# Minibinder mutants against an enoyl-CoA hydratase/isomerase family protein

The target is an enoyl-CoA hydratase/isomerase family protein from Actinomycetota; the sequence below may be one domain of it.

Target sequence: MLLATINRPERKNAVDQATIDELAHALKQAEERSTRVVILTGAENTFCSGADLSGVREAQFTEALHKLLTQLATSPCVTIAAIDGHALGAGAQLAISCDLRVATERAVVGVPAARLGLVVNHWTVERLTLSACASSSIVA

Starting binder sequence: GVRLRVTLPSGETMIIETDKPLTRAMVEAFRMVLEEFKEEFGPGWTVEPEMSYLSDEGRRLAEALRAAIEDVLNN

All structures and binding outcomes on this page are computed predictions; none has been measured.

## 1. p.Phe30Met

Where p.Phe30Met is made in the starting design, this binder's predicted affinity climbs. Residue 30 sits on the binder's first helix. In the parent, Phe30 rests against the target's Leu100 and Val102; in the mutant, Met30 keeps only the Val102 contact. The binder also shifts, and its Glu12 no longer sits close to the target's Glu105, a pairing of two negative charges. Relief of that repulsion may contribute to the gain, since the contacts of residue 30 itself shrink. The mutation is carried forward, so the parent now has Met30.

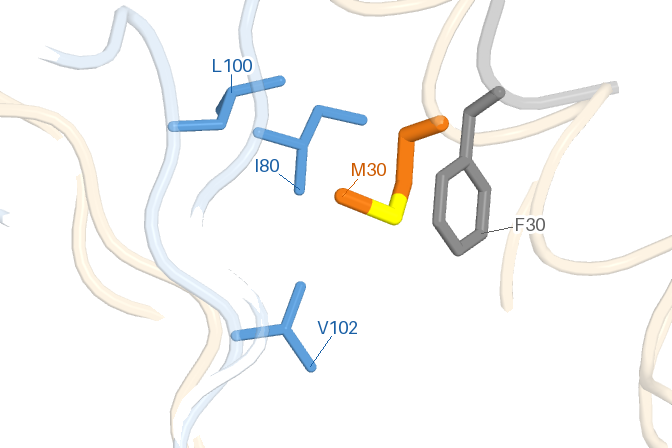
Close-up of p.Phe30Met, with the old side chain in gray, the new one in orange and the target's Ile80, Leu100 and Val102 in blue. These views use one predicted model apiece and draw its polar contacts as dashes; some don't hold up in repeat predictions, and the text doesn't count them.

## 2. p.Met14Arg

As long as p.Met14Arg is included, the binder is predicted to track the parent closely. Residue 14 lies on the binder's second strand, which runs along the target's edge strand. Met14 only grazes the target's Val102 and Ala103, while Arg14 lies against Thr104 instead. One modest contact replaces another, which probably explains why so little changes. A long, charged side chain seems to be tolerated here as well as a greasy one. The parent stays as it was, with Met14.

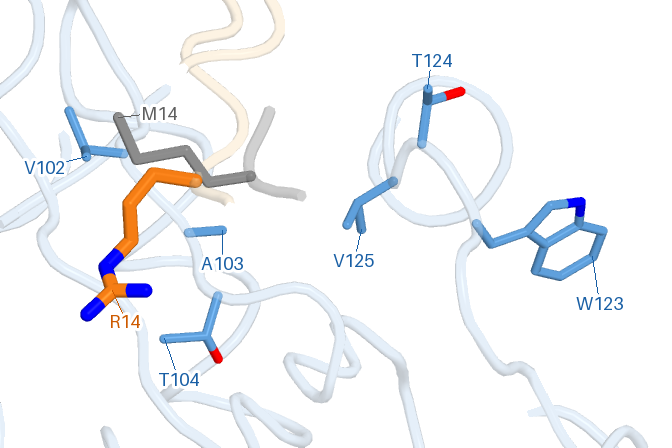
Close-up of p.Met14Arg, with the target's Val102, Ala103, Thr104, Trp123, Thr124 and Val125.

## 3. p.Met14Arg + p.Thr18Ser + p.Ala29Thr

Entry — p.Met14Arg + p.Thr18Ser + p.Ala29Thr, binder against the target: a large predicted regression from the parent. Arg14 again touches the target's Thr104, and on its own it was close to neutral. At the end of the second strand, Thr18 uses its side chain to hydrogen-bond to the backbone of the target's Asp99 and also touches Leu100. Ser18 keeps the hydrogen bond but loses the Leu100 contact. On the first helix, Thr29 meets Val37 and Val78 just as Ala29 does.

The binder shifts and gains salt bridges from its Arg5 to the target's Glu105 and from its Asp19 to Arg127, along with a contact between its Phe37 and Met1. These do not make up the predicted loss. The methyl group missing from Ser18 may be part of the cost, but the trial cannot separate it from p.Ala29Thr. The parent is unchanged.

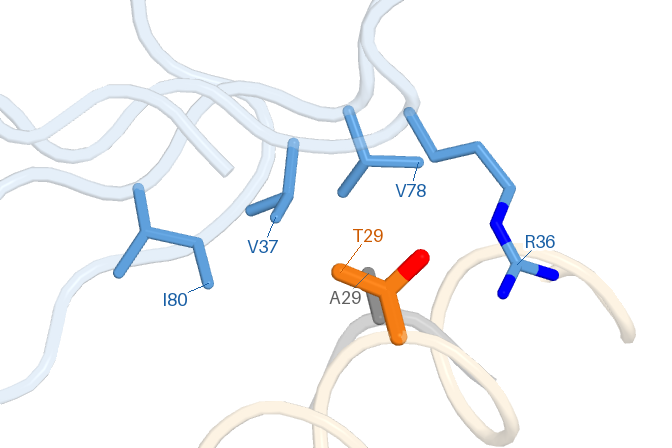
Close-up of p.Ala29Thr, with the target's Arg36, Val37, Val78 and Ile80.

## 4. p.Met14Phe + p.Phe37Ile

With p.Met14Phe + p.Phe37Ile, predicted binding comes out about equal to the parent. Phe14, on the second strand, settles against the target's Val102, where Met14 made only light contact with Val102 and Ala103. Residue 37, far along the first helix, has no lasting contact with the target as either Phe or Ile. The binder shifts somewhat. An aromatic ring can evidently be accommodated at position 14 in this model, but a firmer contact there brings no clear benefit. The parent keeps Met14 and Phe37.

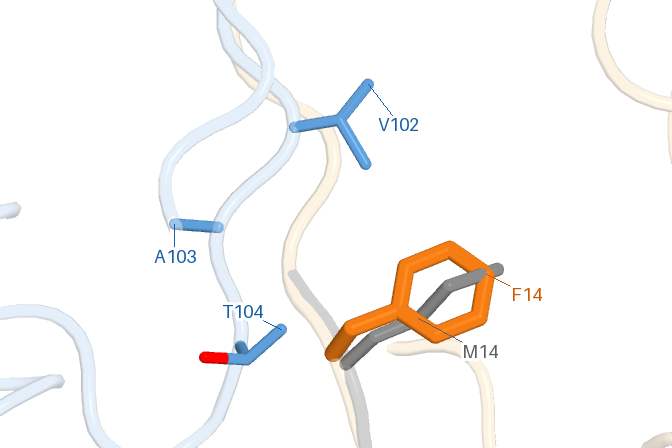
Close-up of p.Met14Phe, with the old binder laid onto the new pose and the target's Val102, Ala103 and Thr104.

## 5. p.Thr18Val

Where p.Thr18Val is made, this binder's predicted affinity slips badly. In the parent, the side chain of Thr18 hydrogen-bonds to the backbone of the target's Asp99 and touches Leu100. Valine is almost the same size and shape but has no hydroxyl group, so it cannot make that hydrogen bond. The mutant is not placed on the target with any confidence, so its contacts cannot be read. As this is the only mutation, the predicted loss belongs to it, and the missing hydroxyl is the likely reason. The parent keeps Thr18.

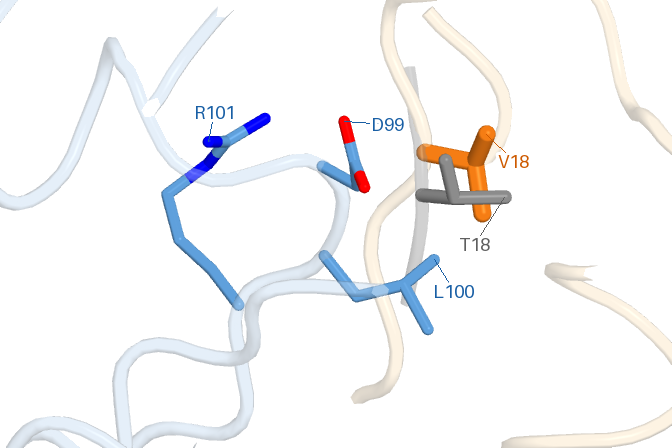
Close-up of p.Thr18Val, with the target's Asp99, Leu100 and Arg101.

## 6. p.Arg3Lys + p.Met26Phe + p.Val33Leu

As long as p.Arg3Lys + p.Met26Phe + p.Val33Leu is included, the binder is predicted to underperform the parent by a wide margin. Arg3, on the first strand, lies against the target's Trp123. On the first helix, Met26 touches Asp99 and Leu100, and Val33 touches Met1 and Ile39. The mutant has no reliable placement, so none of the new contacts can be described. Lysine keeps the positive charge at position 3, while Phe26 and Leu33 both add bulk to the helix face. That bulk may fit poorly, but the three mutations are not separated. None is carried forward.

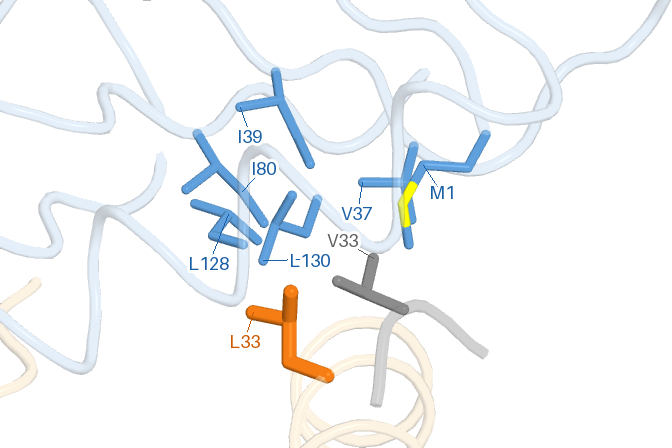
Close-up of p.Val33Leu, with the target's Met1, Val37, Ile39, Ile80, Leu128 and Leu130.

## 7. p.Lys20Arg + p.Glu36Gln

Entry — p.Lys20Arg + p.Glu36Gln, binder against the target: a large predicted improvement on the parent. Residue 20 is in the loop between the second strand and the first helix. The side chain of Lys20 hydrogen-bonds to the backbone of the target's Ala73 and forms a salt bridge with Asp99. Arg20 keeps both, adds a hydrogen bond to the backbone of Ser97 and rests against Ala73. On the helix, Glu36 touches Met1, while Gln36 has no lasting contact.

The binder shifts too. Its Asp19 gains a salt bridge with the target's Arg127 and its Met30 reaches Leu100, while Met26 loses Asp99 and Leu100 and Ala29 loses Val37. Arginine's greater capacity for hydrogen bonding is a plausible source of the gain, though p.Glu36Gln was never modelled apart from it. Both mutations are carried forward, so the parent now has Arg20, Met30 and Gln36.

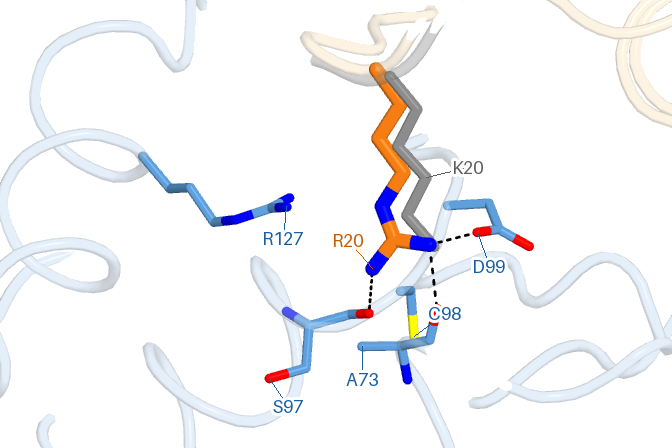
Close-up of p.Lys20Arg, with the old binder laid onto the new pose and the target's Ala73, Ser97, Cys98, Asp99 and Arg127.

## 8. p.Glu12Arg + p.Met14Arg + p.Met30Phe

With p.Glu12Arg + p.Met14Arg + p.Met30Phe, predicted binding comes out far weaker than for the parent. Glu12, on the second strand, sits uncomfortably near the target's Glu105 but forms a salt bridge with Arg106; Arg12 has no lasting contact. Arg14 touches Thr104 and gives up Ala103. Phe30, a return to the starting residue, meets Val102 instead of Leu100.

Nearby, the backbone hydrogen bond from the binder's Thr13 to Glu105 disappears. Met26, Ala29 and Val33 gain contacts with Leu100, Val37 and Ile39 respectively. Losing polar contacts along the strand may outweigh those gains, but no single mutation can be blamed. The parent is unchanged.

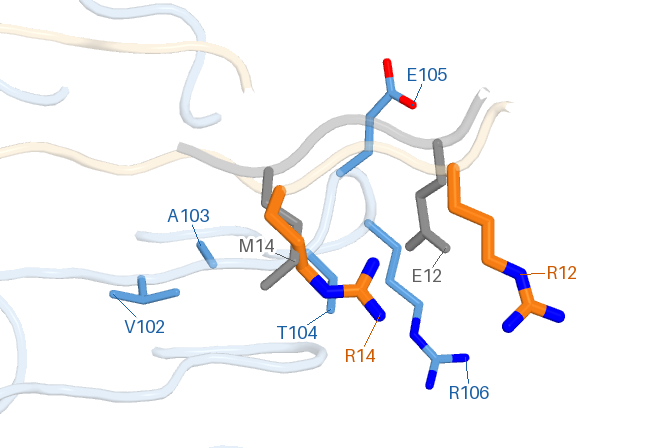
Close-up of p.Met14Arg and p.Glu12Arg, with the target's Val102, Ala103, Thr104, Glu105 and Arg106.

## 9. p.Met14Arg + p.Thr46Arg

Where p.Met14Arg + p.Thr46Arg is made, this binder's predicted affinity drops sharply. Arg14 keeps the contact with the target's Thr104 and loses the one with Ala103. Residue 46, on the third strand, has no lasting contact with the target before or after. The binder shifts: Thr13 loses its backbone hydrogen bond to Glu105 and Met30 loses Leu100, while Met26, Ala29 and Met32 pick up Leu100, Val37 and Arg36.

Arg14 alone was nearly neutral in an earlier parent, but that does not settle its effect in this one. The contacts do not fully explain so large a predicted loss. Neither mutation is carried forward.

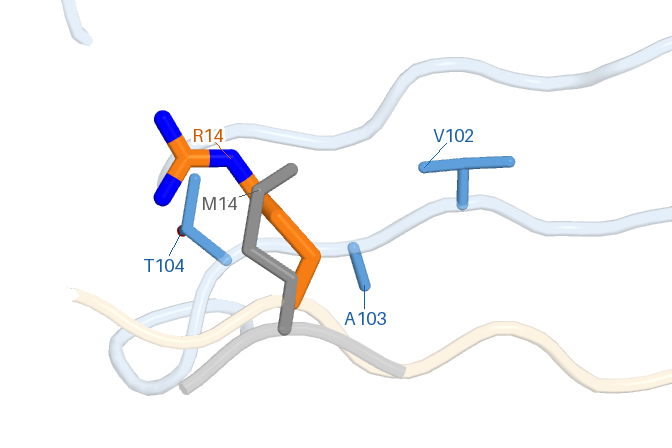
Close-up of p.Met14Arg, with the target's Val102, Ala103 and Thr104.

## 10. p.Met14Arg + p.Met30Phe + p.Arg59Ser

As long as p.Met14Arg + p.Met30Phe + p.Arg59Ser is included, the binder is predicted to fall far short of the parent. Arg14 touches the target's Thr104 only. Phe30 reaches both Leu100 and Val102, one more residue than Met30 does. Position 59, on the second helix, makes no lasting contact as either Arg or Ser.

The binder shifts, and Arg5 gains a salt bridge with Glu105. Against that, Thr13 loses its backbone hydrogen bond to Glu105, and Asp19 loses its salt bridge with Arg127. The wider hydrophobic contact of Phe30 evidently does not compensate in the model, perhaps because polar contacts are given up elsewhere. The three mutations are not separated, and the parent stays the same.

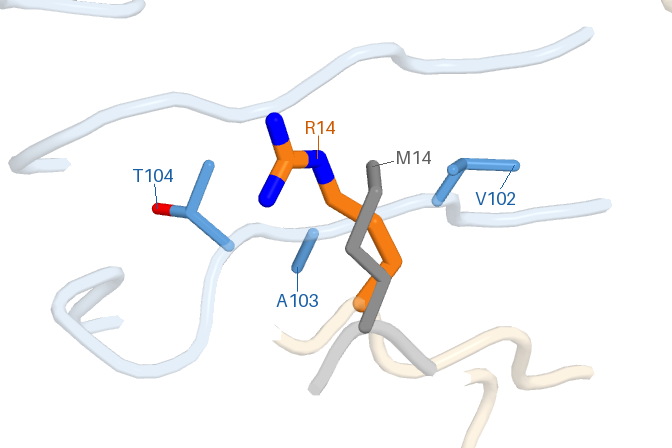
Close-up of p.Met14Arg, with the target's Val102, Ala103 and Thr104.

## 11. p.Glu12Arg + p.Met14Arg + p.Trp45Leu

Entry — p.Glu12Arg + p.Met14Arg + p.Trp45Leu, binder against the target: a predicted improvement on the parent. Arg12 gives up Glu12's salt bridge with the target's Arg106 and only brushes Glu105, but two negative charges no longer face each other there. Arg14 touches Thr104. Residue 45, in a loop, has no lasting contact as either Trp or Leu. Elsewhere, Phe37 gains Val102 and Asp19 loses its salt bridge with Arg127.

Replacing a negative charge near Glu105 with a positive one may help. Even so, the same pair of arginines accompanied a large predicted loss when combined with Phe30, so the effect depends on the rest of the binder. All three mutations are carried forward: the parent now has Arg12, Arg14, Arg20, Met30, Gln36 and Leu45.

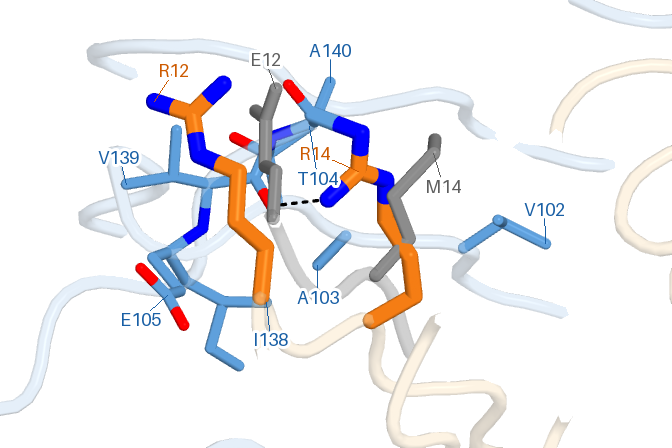
Close-up of p.Met14Arg and p.Glu12Arg, with the target's Val102, Ala103, Thr104, Glu105, Ile138, Val139 and Ala140.

## 12. p.Ala29Val + p.Val33Phe

With p.Ala29Val + p.Val33Phe, predicted binding comes out much weaker than for the parent. Both residues are on the first helix, facing the target's hydrophobic strands. Ala29 touches Val78; Val29 touches Val37, Val78 and Ile80. Val33 touches Val102; Phe33 adds Ile39 and Ile80.

The binder shifts as these contacts grow. Thr13 loses its packing against Glu105, Arg20 loses Ala73 and Met32 loses Val37, although Met30 gains Val102 and Gln36 gains Met1. The added bulk probably disturbs a close fit, so more hydrophobic contact does not mean stronger predicted binding. The parent keeps Ala29 and Val33.

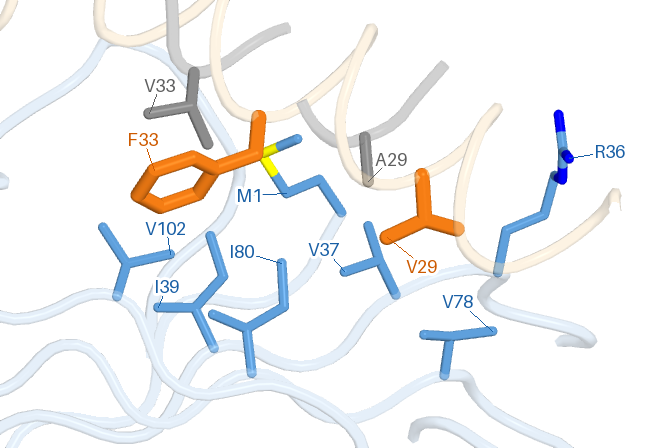
Close-up of p.Ala29Val and p.Val33Phe, with the target's Met1, Arg36, Val37, Ile39, Val78, Ile80 and Val102.

## 13. p.Arg14Lys + p.Ile15Tyr + p.Glu17Asp

Where p.Arg14Lys + p.Ile15Tyr + p.Glu17Asp is made, this binder's predicted affinity falls a long way. All three residues are on the second strand. Arg14 touches the target's Thr104, and Ile15 pairs with Ala103 through backbone hydrogen bonding. Glu17 pairs with Arg101 in the same way, and its side chain forms a salt bridge with that residue.

The mutant's placement is too uncertain for its contacts to be read. Aspartate keeps the negative charge but is shorter, so it may reach Arg101 less well. The much larger Tyr15 could matter just as much. None of the three is carried forward.

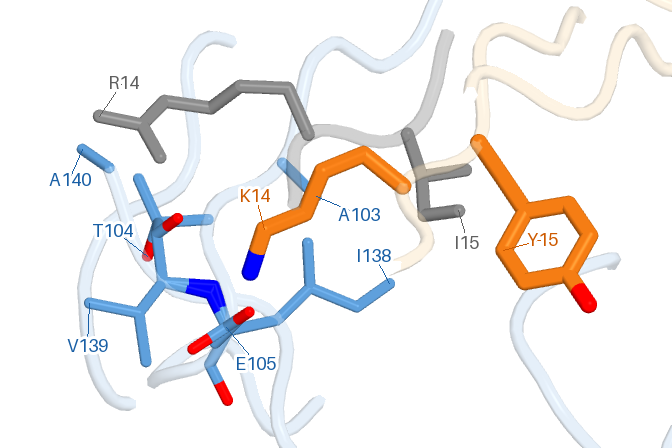
Close-up of p.Ile15Tyr and p.Arg14Lys, with the mutant laid onto the earlier design's pose and the target's Ala103, Thr104, Glu105, Ile138, Val139 and Ala140.

## 14. p.Gly11Asn + p.Arg12His + p.Met26Glu

As long as p.Gly11Asn + p.Arg12His + p.Met26Glu is included, the binder is predicted to underperform the parent severely. Gly11 and Arg12, at the start of the second strand, touch the target's Glu105 only lightly. Met26, on the first helix, sits against Val78 and Leu100. No dependable placement is found for the mutant. Glu26 would put a negative charge beside two hydrophobic residues, which is a likely problem, though the other two mutations may contribute. The parent is unchanged.

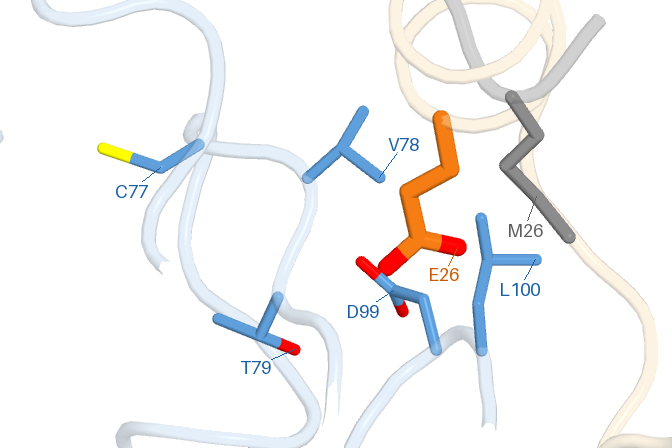
Close-up of p.Met26Glu, with the mutant laid onto the earlier design's pose and the target's Cys77, Val78, Thr79, Asp99 and Leu100.

## 15. p.Ile16Val

Entry — p.Ile16Val, binder against the target: a predicted regression from the parent, and a large one. Residue 16 is in the middle of the second strand, and both Ile16 and Val16 touch the target's Val102. What changes is the surroundings. The binder shifts, Thr13 loses its backbone hydrogen bond to Glu105, Met30 swaps Leu100 for Val102, and Val33 swaps Val102 for Ile39. Ala29 gains Val37.

This mutation stands alone, so the predicted loss is its own. Valine is one carbon smaller, and the space it leaves may let the binder settle differently. The parent keeps Ile16.

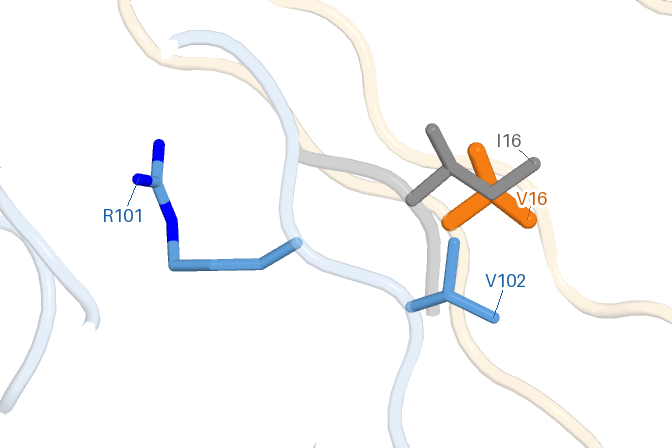
Close-up of p.Ile16Val, with the target's Arg101 and Val102.

## 16. p.Ala25Ile

With p.Ala25Ile, predicted binding comes out far weaker than for the parent. Residue 25 is near the start of the first helix, and it brushes the target's Val78 as either Ala or Ile. Again the binder shifts: Val33 and Phe37 both lose Val102, while Met30 gains Val102, Met32 gains Arg36 and Val33 gains Ile39.

With no other mutation present, the predicted loss comes from this one. The larger side chain probably needs room that the parent's pose does not offer. Ala25 stays in the parent.

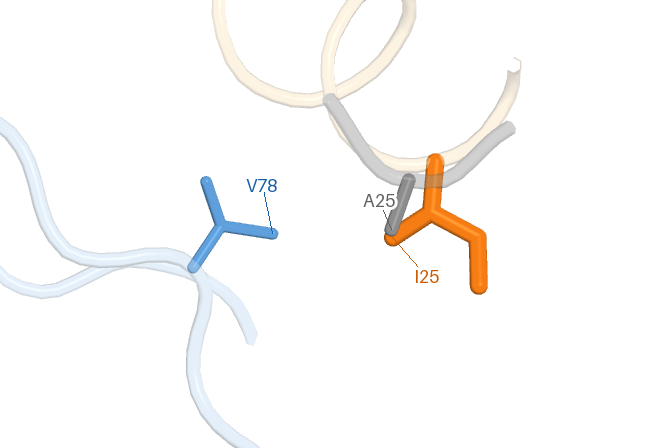
Close-up of p.Ala25Ile, with the target's Val78.

## 17. p.Glu17Gln + p.Asp19Glu + p.Ala29Glu

Where p.Glu17Gln + p.Asp19Glu + p.Ala29Glu is made, this binder's predicted affinity drops steeply. Glu17, on the second strand, and Asp19, in the loop that follows, both form salt bridges with the target's Arg101. Ala29, on the helix, touches Val78. The mutant cannot be placed with confidence. Gln17 has no charge to offer Arg101, and Glu29 brings a charge to a hydrophobic spot; either could weaken the predicted binding, and the trial does not tell them apart. The parent stays as it was.

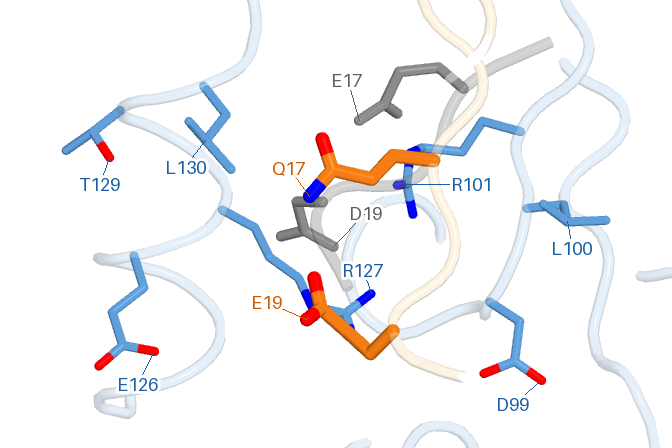
Close-up of p.Glu17Gln and p.Asp19Glu, with the target's Asp99, Leu100, Arg101, Glu126, Arg127, Thr129 and Leu130.

## 18. p.Arg12Asn + p.Thr13Val + p.Arg20Asp

As long as p.Arg12Asn + p.Thr13Val + p.Arg20Asp is included, the binder is predicted to trail the parent by a large margin. Arg12 only brushes the target's Glu105, whereas Thr13 hydrogen-bonds to it and rests against it. Arg20 hydrogen-bonds to the backbone of Ala73 and Ser97 and forms a salt bridge with Asp99. The mutant has no trustworthy pose. Asp20 would set a negative charge near the negative Asp99, a likely source of repulsion, but its share of the loss is not isolated. None of these mutations is kept.

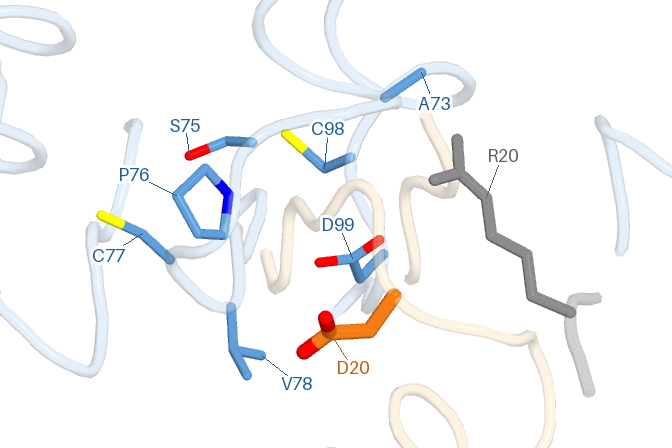
Close-up of p.Arg20Asp, with the mutant laid onto the earlier design's pose and the target's Ala73, Ser75, Pro76, Cys77, Val78, Cys98 and Asp99.

## 19. p.Arg3Leu + p.Arg14Gln + p.Glu17Asp

Entry — p.Arg3Leu + p.Arg14Gln + p.Glu17Asp, binder against the target: a large predicted regression from the parent. Arg3, on the first strand, lightly touches the target's Ser131. Arg14 lies against Thr104, and Glu17 forms both backbone hydrogen bonds and a salt bridge with Arg101. The mutant's pose is not reliable enough to describe. The shorter Asp17 may again hold Arg101 less well, but two arginines are lost at the same time. The parent is unchanged.

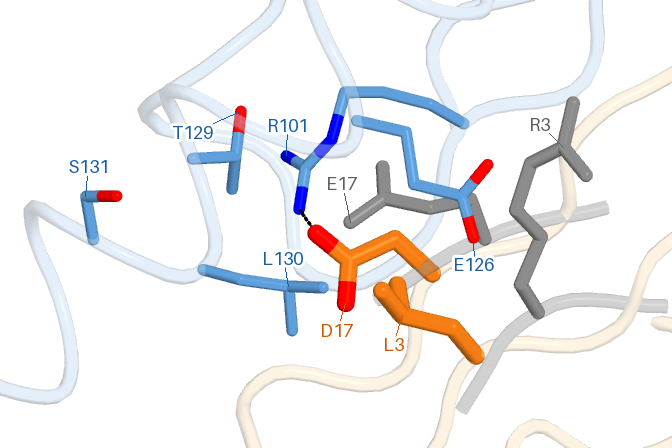
Close-up of p.Glu17Asp and p.Arg3Leu, with the target's Arg101, Glu126, Thr129, Leu130 and Ser131.

## The overall best

The overall best is the parent left standing after these trials. It differs from the starting design by p.Glu12Arg + p.Met14Arg + p.Lys20Arg + p.Phe30Met + p.Glu36Gln + p.Trp45Leu, and its predicted binding is far stronger.

Final binder sequence: GVRLRVTLPSGRTRIIETDRPLTRAMVEAMRMVLEQFKEEFGPGLTVEPEMSYLSDEGRRLAEALRAAIEDVLNN

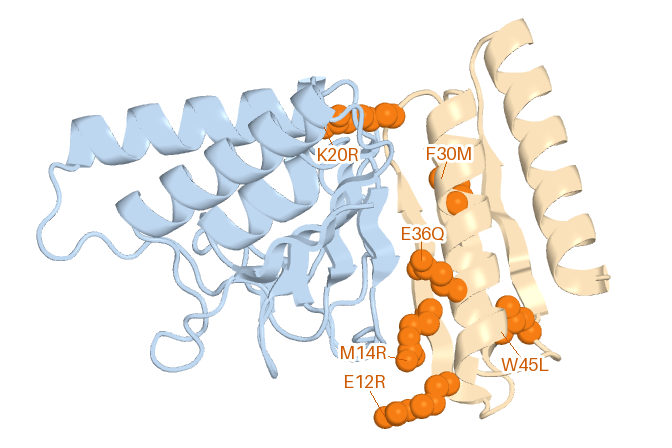
The whole final complex, with the target in pale blue, the binder in pale orange and the side chains that differ from the start as orange spheres.

## What this target wants from a binder

The predictions favor a binder with two cooperating parts: a strand that pairs with the target's edge from Asp99 to Glu105, and a helix that covers the hydrophobic residues beside it.

On the strand, Thr18 has the clearest case. It needs its hydroxyl for the backbone of Asp99, and valine alone is predicted to be costly. Ile16 should also stay, since even valine alone brings a large predicted loss. Glu17 suits the positive Arg101; aspartate and glutamine appear only in losing combinations, so a long, negative side chain is favored but not proven necessary. Thr13 and Ile15 are best left alone for the same cautious reason. Position 14 is more forgiving: arginine or phenylalanine can leave predicted binding unchanged, although arginine's effect varies with its partners. At position 12, arginine avoids a clash of charge with Glu105, but it appears in both a winning and a losing combination.

In the loop, position 20 favors a positive side chain that can hydrogen-bond, and arginine there accompanies the largest single predicted gain. A negative one next to Asp99 is best avoided. Asp19 offers Arg101 a second negative partner.

On the helix, small and well-fitted beats large. Ala25 should stay small, as isoleucine alone is predicted to do harm. Ala29 and Val33 point the same way, though their replacements were always combined with others. Met26 suits its hydrophobic neighbors, and both phenylalanine and glutamate there accompany losses. Met30 is predicted to be better than phenylalanine in the starting design, and later returns to phenylalanine accompany losses.

The broad lesson is to protect the strand's polar contacts before adding hydrophobic bulk. Several mutants gain contacts on the helix and are still predicted to bind far more weakly.